A tryptophan jutted from a loop of the target, a cell wall hydrolase SleB domain-containing protein, and met both chains of the starting antibody Fv. Every structure here was computed, and every effect on binding was a prediction rather than a measurement.

Target: MGQDRDVDVLARTLWGEARGEGAAGMVAVGWTIRNRAAKPSWWGRDIVSVCQAPYQFSCWNKSDPNYPYLSGAKQIPAGEYLRAREASLAVISGSQPDPTGGATHYYATTMAKPPAWAAQAKRTATIGRHVFFRDVP

Starting Fv: VH: QVQLQQSGPGLVKPSQTLSLTCTVAGGSISSRDYYWSWIRQPAGKGLEWIGRIYYDGKTYYNPSLKSRVTISVDTSKNQFSLRLSSVTAEDTAVYYCARDGYGPFDGPFYSDVWGKGTTVTVSS VL: AIRMTQSPSSLSASVGDRVTITCQASQDINMNLNWYQQKPGKAPKLLIYVANKLHTGVPSRFSGSGFGTDFTFTISSLQPEDIATYYCQQIYGHSSTFGQGTKLEIK

A model of the two together, with the target as the first chain:
């Protein structure tokens, strides 16, 4: 079914992008993806297309070391997949509310200098090692 | 205001390397906000994207030209350059340099400042 | 490579007319499409980016729409200075392709 694919693709994206951020970080990144899907644009129009938009999440680039795990050519370790899938389900169902304040963008707190787009956006949350923003022009 | 000043020879012999330079005036090439691109247009024909470069040297090329093209940047001179090797008469065109704005996460690119163009003729 | 097909190849219209130009992409490109105007002997000029965003200083009579494969560029009331060739450009990812152009003339 379409929702099962949404859950699986989002889970694999969260594993590739945010597995080191714990459950809270994965839910936060997942909500930015859901928020993008709710406002179709250059980044896509649904969960799958947002996750797989070119160069947005590097784990979906065929040259990325994680890509075989996202495509299914290699298996994500079962415990890691289950944690990512739990976060994915929580985001898609809304059982954990949006912790990002409606964000569509984020950057790592370890970045030496904020991205230029951040100056004209609204900072809405800091969760783990990421700062989240909405209203990016 | 940023302006793009093009230089380079207008006549190139077949099998040689076409070399053009674009100087950024009124701004810095070392900007996190912009890429720098080359586009060409044969007489009476449409536009063909050649490639783009970020100030750190990261490049993206048109697959149909990739084997012959090199784009480079010299931040100390505020310049970026195009080299197209093994040229033929089919490479005769007006060559434009441009500044590409882009969205977050290396998102959509749009060429918002253009040079005036350099007419390059490939002829023996 | 993503091919872009513009229609029509040329167009003649009167001042005050509503003018519509279309682009079709060979695959879904979401909203990753720009529109440029090129007057004879000049470099192209950005009008619209991301399908429907008007570039700074561009008159409001210009607009764009579309999502996926089918895109439309509109001039709501044609002006004499709009004589030009118009190009769409797909910007899906880091590679780019232009449409073949639409030459617009005033009757």
């Amino acid at each position: 079914m379409g929702q099962d694919r949404d859950v699986d693709v989002l889970a694999r994206t969260l594993w590739g992008e945010a597995r080191g951020e714990g459950a809270a970080g994965m839910v936060a990144v997942g909500w930015t993806i859901r928020n993008r899907a709710a406002k179709p644009s250059w980044w896509g129009r649904d969960i799958v297309s947002v996750c797989q938009a070119p160069y947005q999440f590097s784990c979906w680039n065929k040259s990325d070391p994680n890509y075989p795990y996202l495509s299914g050519a290699k298996q994500i370790p079962a415990g890691e997949y289950l944690r990512a899938r739990e976060a994915s389900l929580a985001v898609i169902s809304g059982s954990q509310p949006d912790p990002t304040g409606g964000a569509t963008h984020y950057y790592a707190t370890t970045m030496a200098k904020p991205p230029a787009w951040a100056a004209q956006a609204k900072r809405t949350a800091t969760i783990g090692r990421h700062v989240f923003f909405r209203d990016v022009p | 205001q940023v302006q793009l000043q093009q230089s380079g020879p207008g006549l190139v012999k077949p099998s040689q390397t076409l070399s053009l330079t674009c100087t950024v005036a009124g701004g810095s090439i070392s900007s996190r906000d912009y890429y720098w691109s080359w586009i060409r247009q044969p007489a009476g024909k449409g536009l063909e994207w050649i490639g783009r470069i970020y100030y750190d040297g990261k490049t993206y090329y048109n697959p149909s030209l990739k084997s012959r093209v090199t784009i480079s940047v010299d931040t100390s001179k505020n310049q970026f350059s195009l080299r197209l090797s093994s040229v033929t008469a089919e490479d005769t065109a007006v060559y434009y340099c441009a500044r590409d704005g882009y969205g977050p996460f290396d998102g959509p690119f749009y060429s918002d400042v253009w040079g005036k163009g350099t007419t390059v003729t490939v002829s023996s | 490579a993503i091919r872009m097909t513009q229609s029509p190849s040329s167009l003649s219209a009167s001042v005050g007319d509503r003018v519509t130009i279309t682009c079709q992409a060979s695959q879904d490109i979401n909203m990753n499409l720009n529109w440029y105007q090129q007057k004879p002997g000049k470099a192209p000029k950005l009008l619209i980016y991301v399908a429907n965003k008007l570039h700074t200083g561009v008159p409001s009579r210009f607009s764009g729409s579309g999502f996926g494969t089918d895109f439309t560029f509109t001039i709501s009331s044609l002006q004499p200075e709009d004589i030009a060739t118009y190009y769409c450009q797909q910007i899906y990812g880091h590679s780019s392709t232009f449409g073949q152009g639409t030459k617009l003339e005033i009757k």

Numbering ran sequentially along each chain. Binder residues are labelled VH or VL, and unlabelled numbered residues belong to the target. Each design was compared with the template, the best design up to that point.

## Design 1

VH Phe105 to Tyr, VH Pro108 to Met and VL Asn32 to Met were combined. The phenylalanine had rested against Arg36, Gln56, His105 and Tyr106. The other two had touched the loop tryptophan, Trp42, with the asparagine hydrogen-bonded to its backbone. Predicted affinity was far lower. No reliable pose emerged, possibly because two partners of Trp42 changed at once.

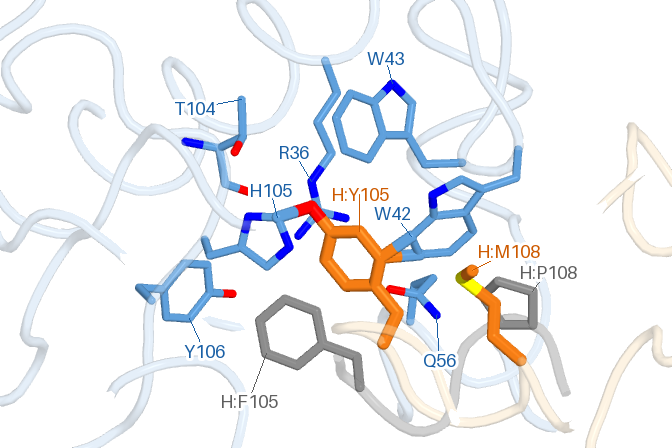
VH Phe105 to Tyr and VH Pro108 to Met (old side chains gray, new orange) near target Trp42, Gln56 and His105 (blue). Throughout, dashed lines are the polar contacts of just the one model drawn; some don't hold up in repeat predictions, and the text doesn't count them.

## Design 2

The swaps were VH Asp106 to Ala, VL Asn32 to Asp and VL Tyr92 to Ile. The aspartate had lacked a lasting contact, the asparagine had held Trp42, and the tyrosine had covered Pro54. This design came out far behind in the prediction. Its placement was uncertain, though a negative charge beside the Trp42 backbone was a plausible liability.

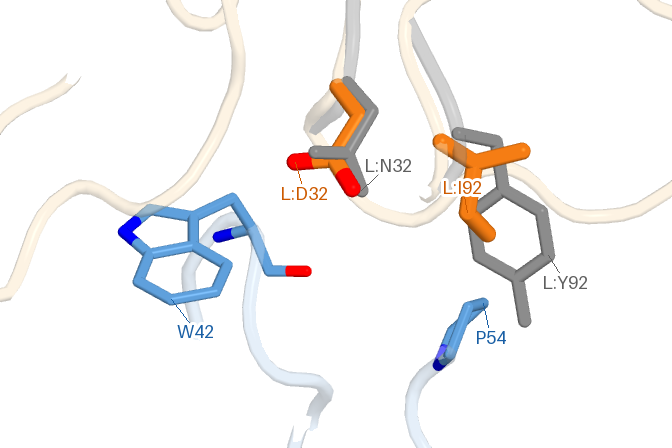
VL Asn32 to Asp and VL Tyr92 to Ile, overlaid on the template pose beside Trp42 and Pro54.

## Design 3

VL Met31 to Asn replaced a CDR-L1 side chain that lay against Ser41. The calculation strongly disfavored it. With no dependable pose, contacts could not explain so large an effect.

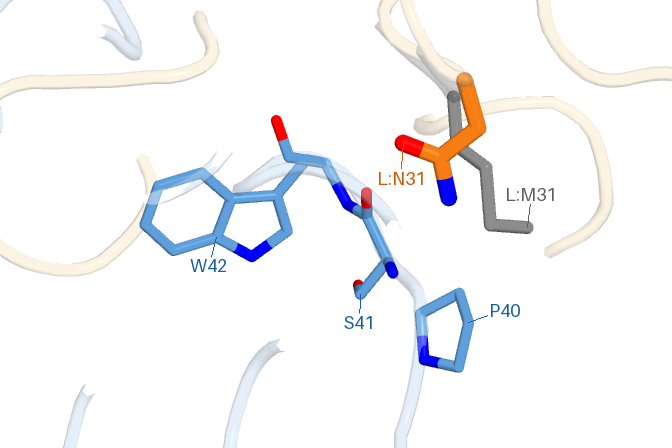
VL Met31 to Asn beside Pro40, Ser41 and Trp42.

## Design 4

CDR-H1 received VH Arg32 to Phe and VH Asp33 to Leu. The arginine had hydrogen-bonded to the backbone of Lys113 and Pro114, while the aspartate had grazed Ala116. The pair was far inferior by the score and could not be placed reliably. Hydrophobic side chains probably left that stretch of backbone without polar partners.

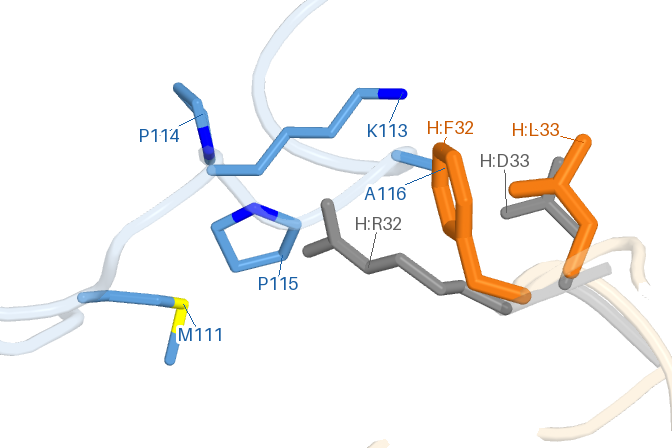
VH Arg32 to Phe and VH Asp33 to Leu, overlaid on the template pose near Lys113, Pro114 and Ala116.

## Design 5

VH Phe105 to Asn removed the CDR-H3 ring lodged among Arg36, Gln56, His105 and Tyr106. Predicted affinity was higher, and this became the template. The asparagine hydrogen-bonded to the Gln56 backbone, and the backbone of VH Pro104 gained a bond to the same residue. A small amide apparently suited this partly polar patch better than a bulky ring.

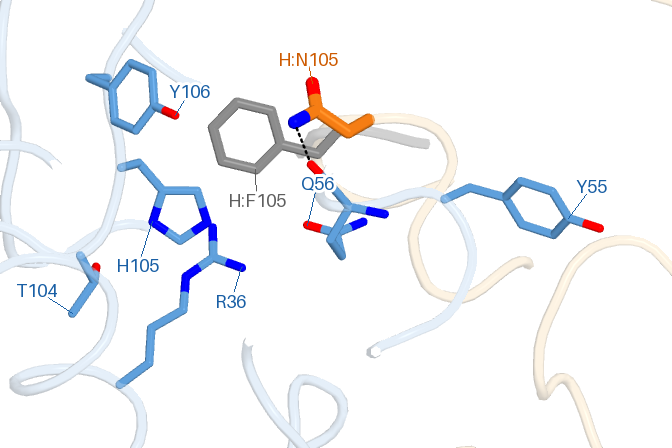
VH Phe105 to Asn among Arg36, Gln56, His105 and Tyr106.

## Design 6

VL Ser96 to Trp enlarged a CDR-L3 residue with no persistent target contact. Predicted affinity was essentially unchanged, so the template stayed. The tryptophan found no partner either. Elsewhere, CDR-H1 gained contacts with Met111 and Ala116 while CDR-H3 lost hydrogen bonds to Gln56, shifts that may have cancelled.

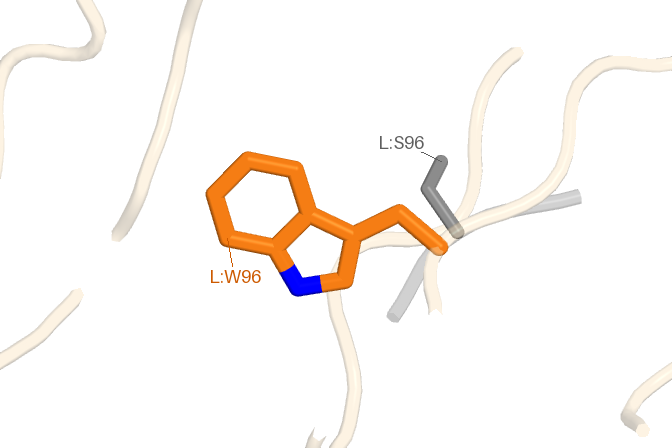
VL Ser96 to Trp, with no target residue near enough to draw.

## Design 7

VH Tyr102 to Ser accompanied VL Asn30 to Phe. The tyrosine had made no steady contact, and the asparagine had touched Trp42 and Gly44. The design came out ahead in the prediction, and both swaps entered the template. The new ring lay across Gly44, Arg45 and Ser49, while the serine stayed unengaged. VH Asp33 gained a hydrogen bond to the Ala116 backbone and VH Arg52 one to Tyr55, although VH Asn105 lost its bond to Gln56. Broader packing by the ring was a likely contributor, but neither swap was tested alone.

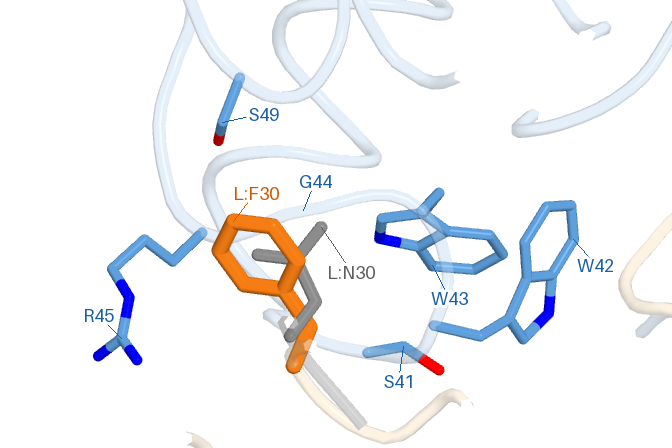
VL Asn30 to Phe beside Trp42, Gly44, Arg45 and Ser49.

## Design 8

This design joined VH Arg52 to Leu, VH Asp106 to Tyr and VL Lys53 to Leu. The arginine had hydrogen-bonded to Tyr55 and the lysine to the Pro137 backbone, while the aspartate had leaned on Trp117. By the score it was far inferior, and no trustworthy pose remained. Leucine side chains could supply neither hydrogen bond, which may have contributed.

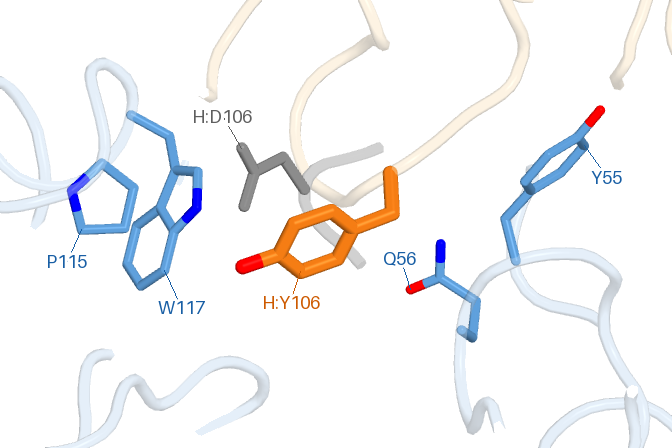
VH Asp106 to Tyr, overlaid on the template pose near Tyr55, Gln56 and Trp117.

## Design 9

VL Phe30 to Asn was paired with VL His94 to Tyr. The phenylalanine had covered Gly44, Arg45 and Ser49, and the histidine had met Pro54 and Tyr55. Predicted affinity was lower. The tyrosine kept the histidine's partners and added a hydrogen bond to Asn61, while the asparagine returned to Trp42 and Gly44. Losing the phenylalanine's packing seemed the likelier cost.

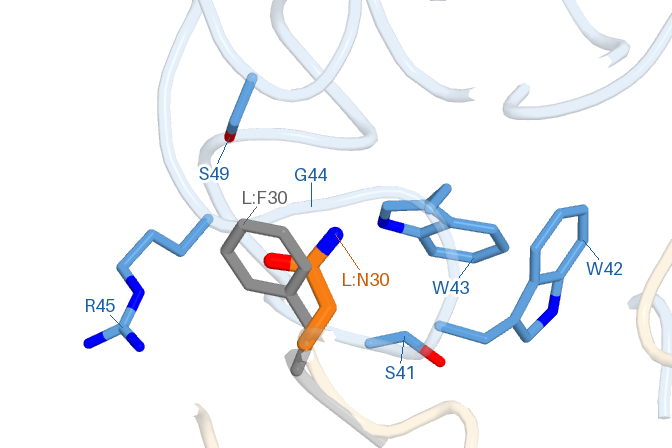
VL Phe30 to Asn near Trp42, Gly44, Arg45 and Ser49.

## Design 10

VH Asp33 to Tyr and VH Asp106 to Leu replaced acids that had engaged Ala116 and Trp117, respectively. The calculation disfavored the pair. The tyrosine shifted to Met111, Pro115 and the Pro114 backbone, and the leucine only brushed Gln56. These contacts apparently did not repay the ones given up.

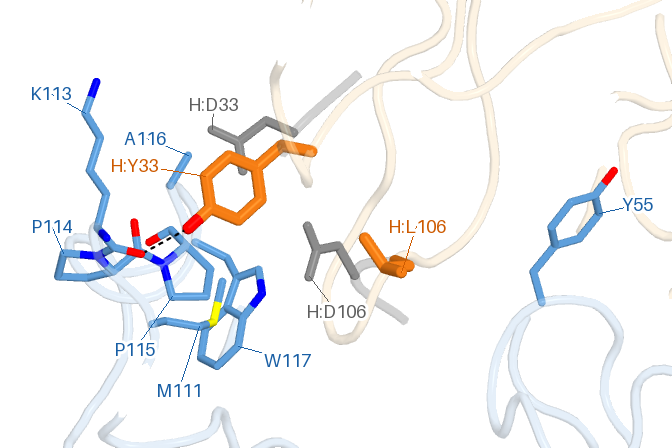
VH Asp33 to Tyr and VH Asp106 to Leu near Met111, Pro115, Ala116 and Trp117.

## Design 11

VL Met31 to Asn was tried on the current template, where the methionine touched both Ser41 and Trp42. It came out behind in the prediction. The asparagine hydrogen-bonded to Ser41 and the Trp42 backbone, but VH Asp106 left Trp117. The new bonds may have gained little over bonds to water.

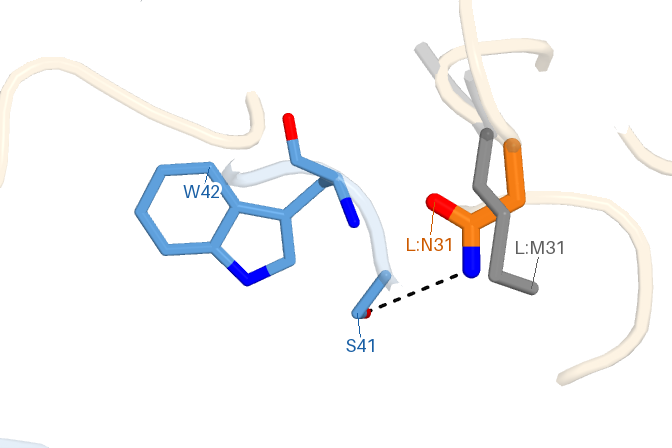
VL Met31 to Asn against Ser41 and Trp42.

## Design 12

CDR-H3 received VH Asn105 to Phe and VH Phe109 to Val. The asparagine had only skimmed Tyr55 and Gln56, whereas VH Phe109 had packed against Tyr55. The result was inferior by the score. The restored ring settled on Met111 instead of its original patch, the valine made no lasting contact, and VL His94 lost Pro54. Either swap could have been responsible.

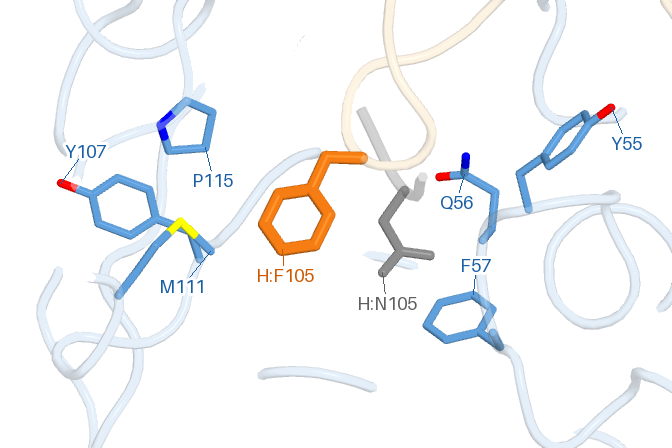
VH Asn105 to Phe near Tyr55, Gln56 and Met111.

## Design 13

VH Asp106 to Gly, VL Met31 to Asn and VL His94 to Tyr came together. The aspartate had touched Trp117, the methionine Ser41 and Trp42, and the histidine Pro54 and Tyr55. The calculation favored this design, and all three swaps entered the template. The glycine lightly touched Trp42, His105 and Trp117, the asparagine bonded to the Trp42 backbone, and the tyrosine extended its packing to Asn61. Both VL swaps had appeared in disfavored designs, so glycine's small size and flexibility may have let them fit, although no design isolated that effect.

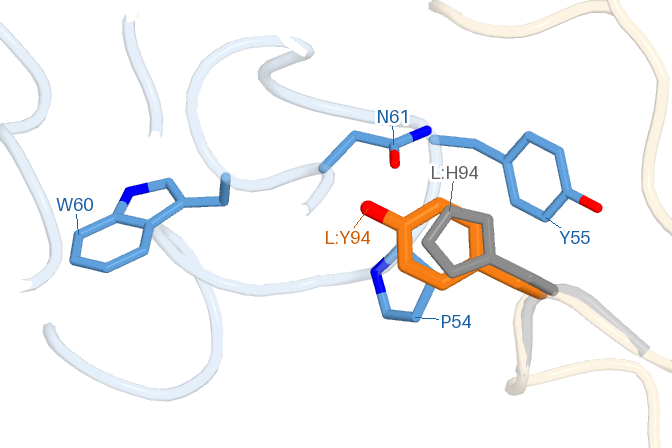
VL His94 to Tyr beside Pro54, Tyr55, Trp60 and Asn61.

## Design 14

VL Phe30 to Asn and VL Asn32 to Val replaced the ring over Gly44, Arg45 and Ser49 and an amide bonded to the Trp42 backbone. Predicted affinity was much lower. The new asparagine bonded to the Ser41 backbone, and the valine still touched Trp42 but could not hydrogen-bond. The CDR-L1 losses, along with VL Tyr92 leaving Pro54, probably outweighed new hydrogen bonds from CDR-H3.

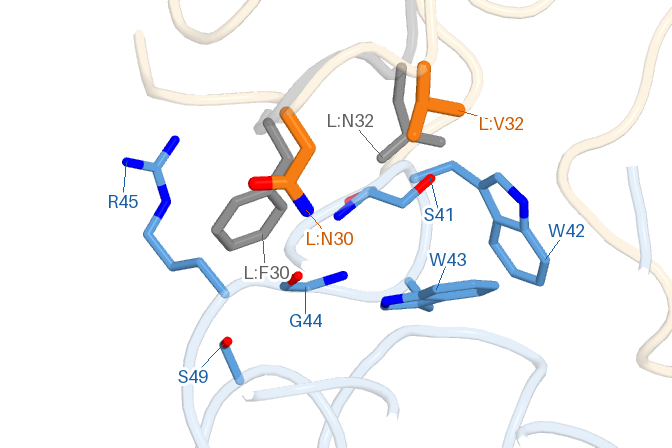
VL Phe30 to Asn and VL Asn32 to Val near Ser41, Trp42 and Arg45.

## Design 15

VH Asn105 to Met was combined with VL Gly93 to Phe. The asparagine's backbone had bonded to target His105, and the glycine had scarcely reached Pro54 and Tyr55. The prediction put this design behind the template. The methionine packed among Phe57, His105 and Tyr106 without that bond, and the new ring gained no contact. Added hydrophobic bulk seemed a poor trade, though the two swaps were not separated.

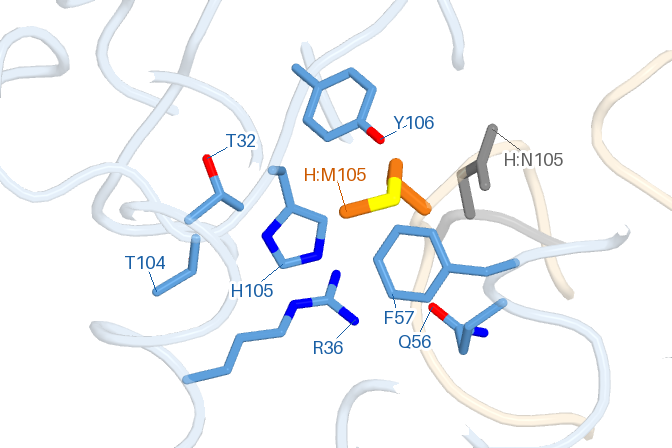
VH Asn105 to Met among Gln56, Phe57, His105 and Tyr106.

## The resulting design

Design 13 was the best overall, with predicted affinity far higher than the start and a confidently modelled interface. It carried VH Tyr102 to Ser, VH Phe105 to Asn, VH Asp106 to Gly, VL Asn30 to Phe, VL Met31 to Asn and VL His94 to Tyr.

Final Fv: VH: QVQLQQSGPGLVKPSQTLSLTCTVAGGSISSRDYYWSWIRQPAGKGLEWIGRIYYDGKTYYNPSLKSRVTISVDTSKNQFSLRLSSVTAEDTAVYYCARDGSGPNGGPFYSDVWGKGTTVTVSS VL: AIRMTQSPSSLSASVGDRVTITCQASQDIFNNLNWYQQKPGKAPKLLIYVANKLHTGVPSRFSGSGFGTDFTFTISSLQPEDIATYYCQQIYGYSSTFGQGTKLEIK

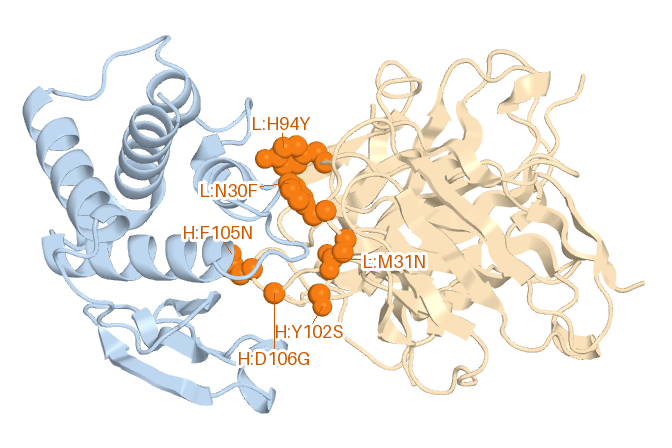
The final complex, with the target pale blue, the binder pale orange and side chains changed from the start as orange spheres.

## What the predictions favored

Around Trp42, the predictions favored an amide at VL Asn32 to bond with the backbone, and nonpolar packing from VH Pro108 and VL Val50. VL Phe30 and VL Phe67 covered the adjoining loop, where VL Asp28 formed a salt bridge with Arg45. Pro54 and Tyr55 suited an aromatic surround of VH Tyr35, VH Tyr60, VH Phe109, VL Tyr92 and VL Tyr94, with a hydrogen bond from VH Arg52. In CDR-H1, polar VH Asp33 held the Ala116 backbone while VH Arg32 lay on Met111.

In CDR-H3, the calculation preferred small residues at VH Asn105 and VH Gly106, though only the former was favored as a lone swap. VL Asn31 was favored only in combination. The predictions argued against bulk at those two CDR-H3 positions, against replacing VL Phe30 or VL Asn32, and against exchanging hydrogen-bonding side chains for hydrophobic ones, although most of that evidence came from combined swaps.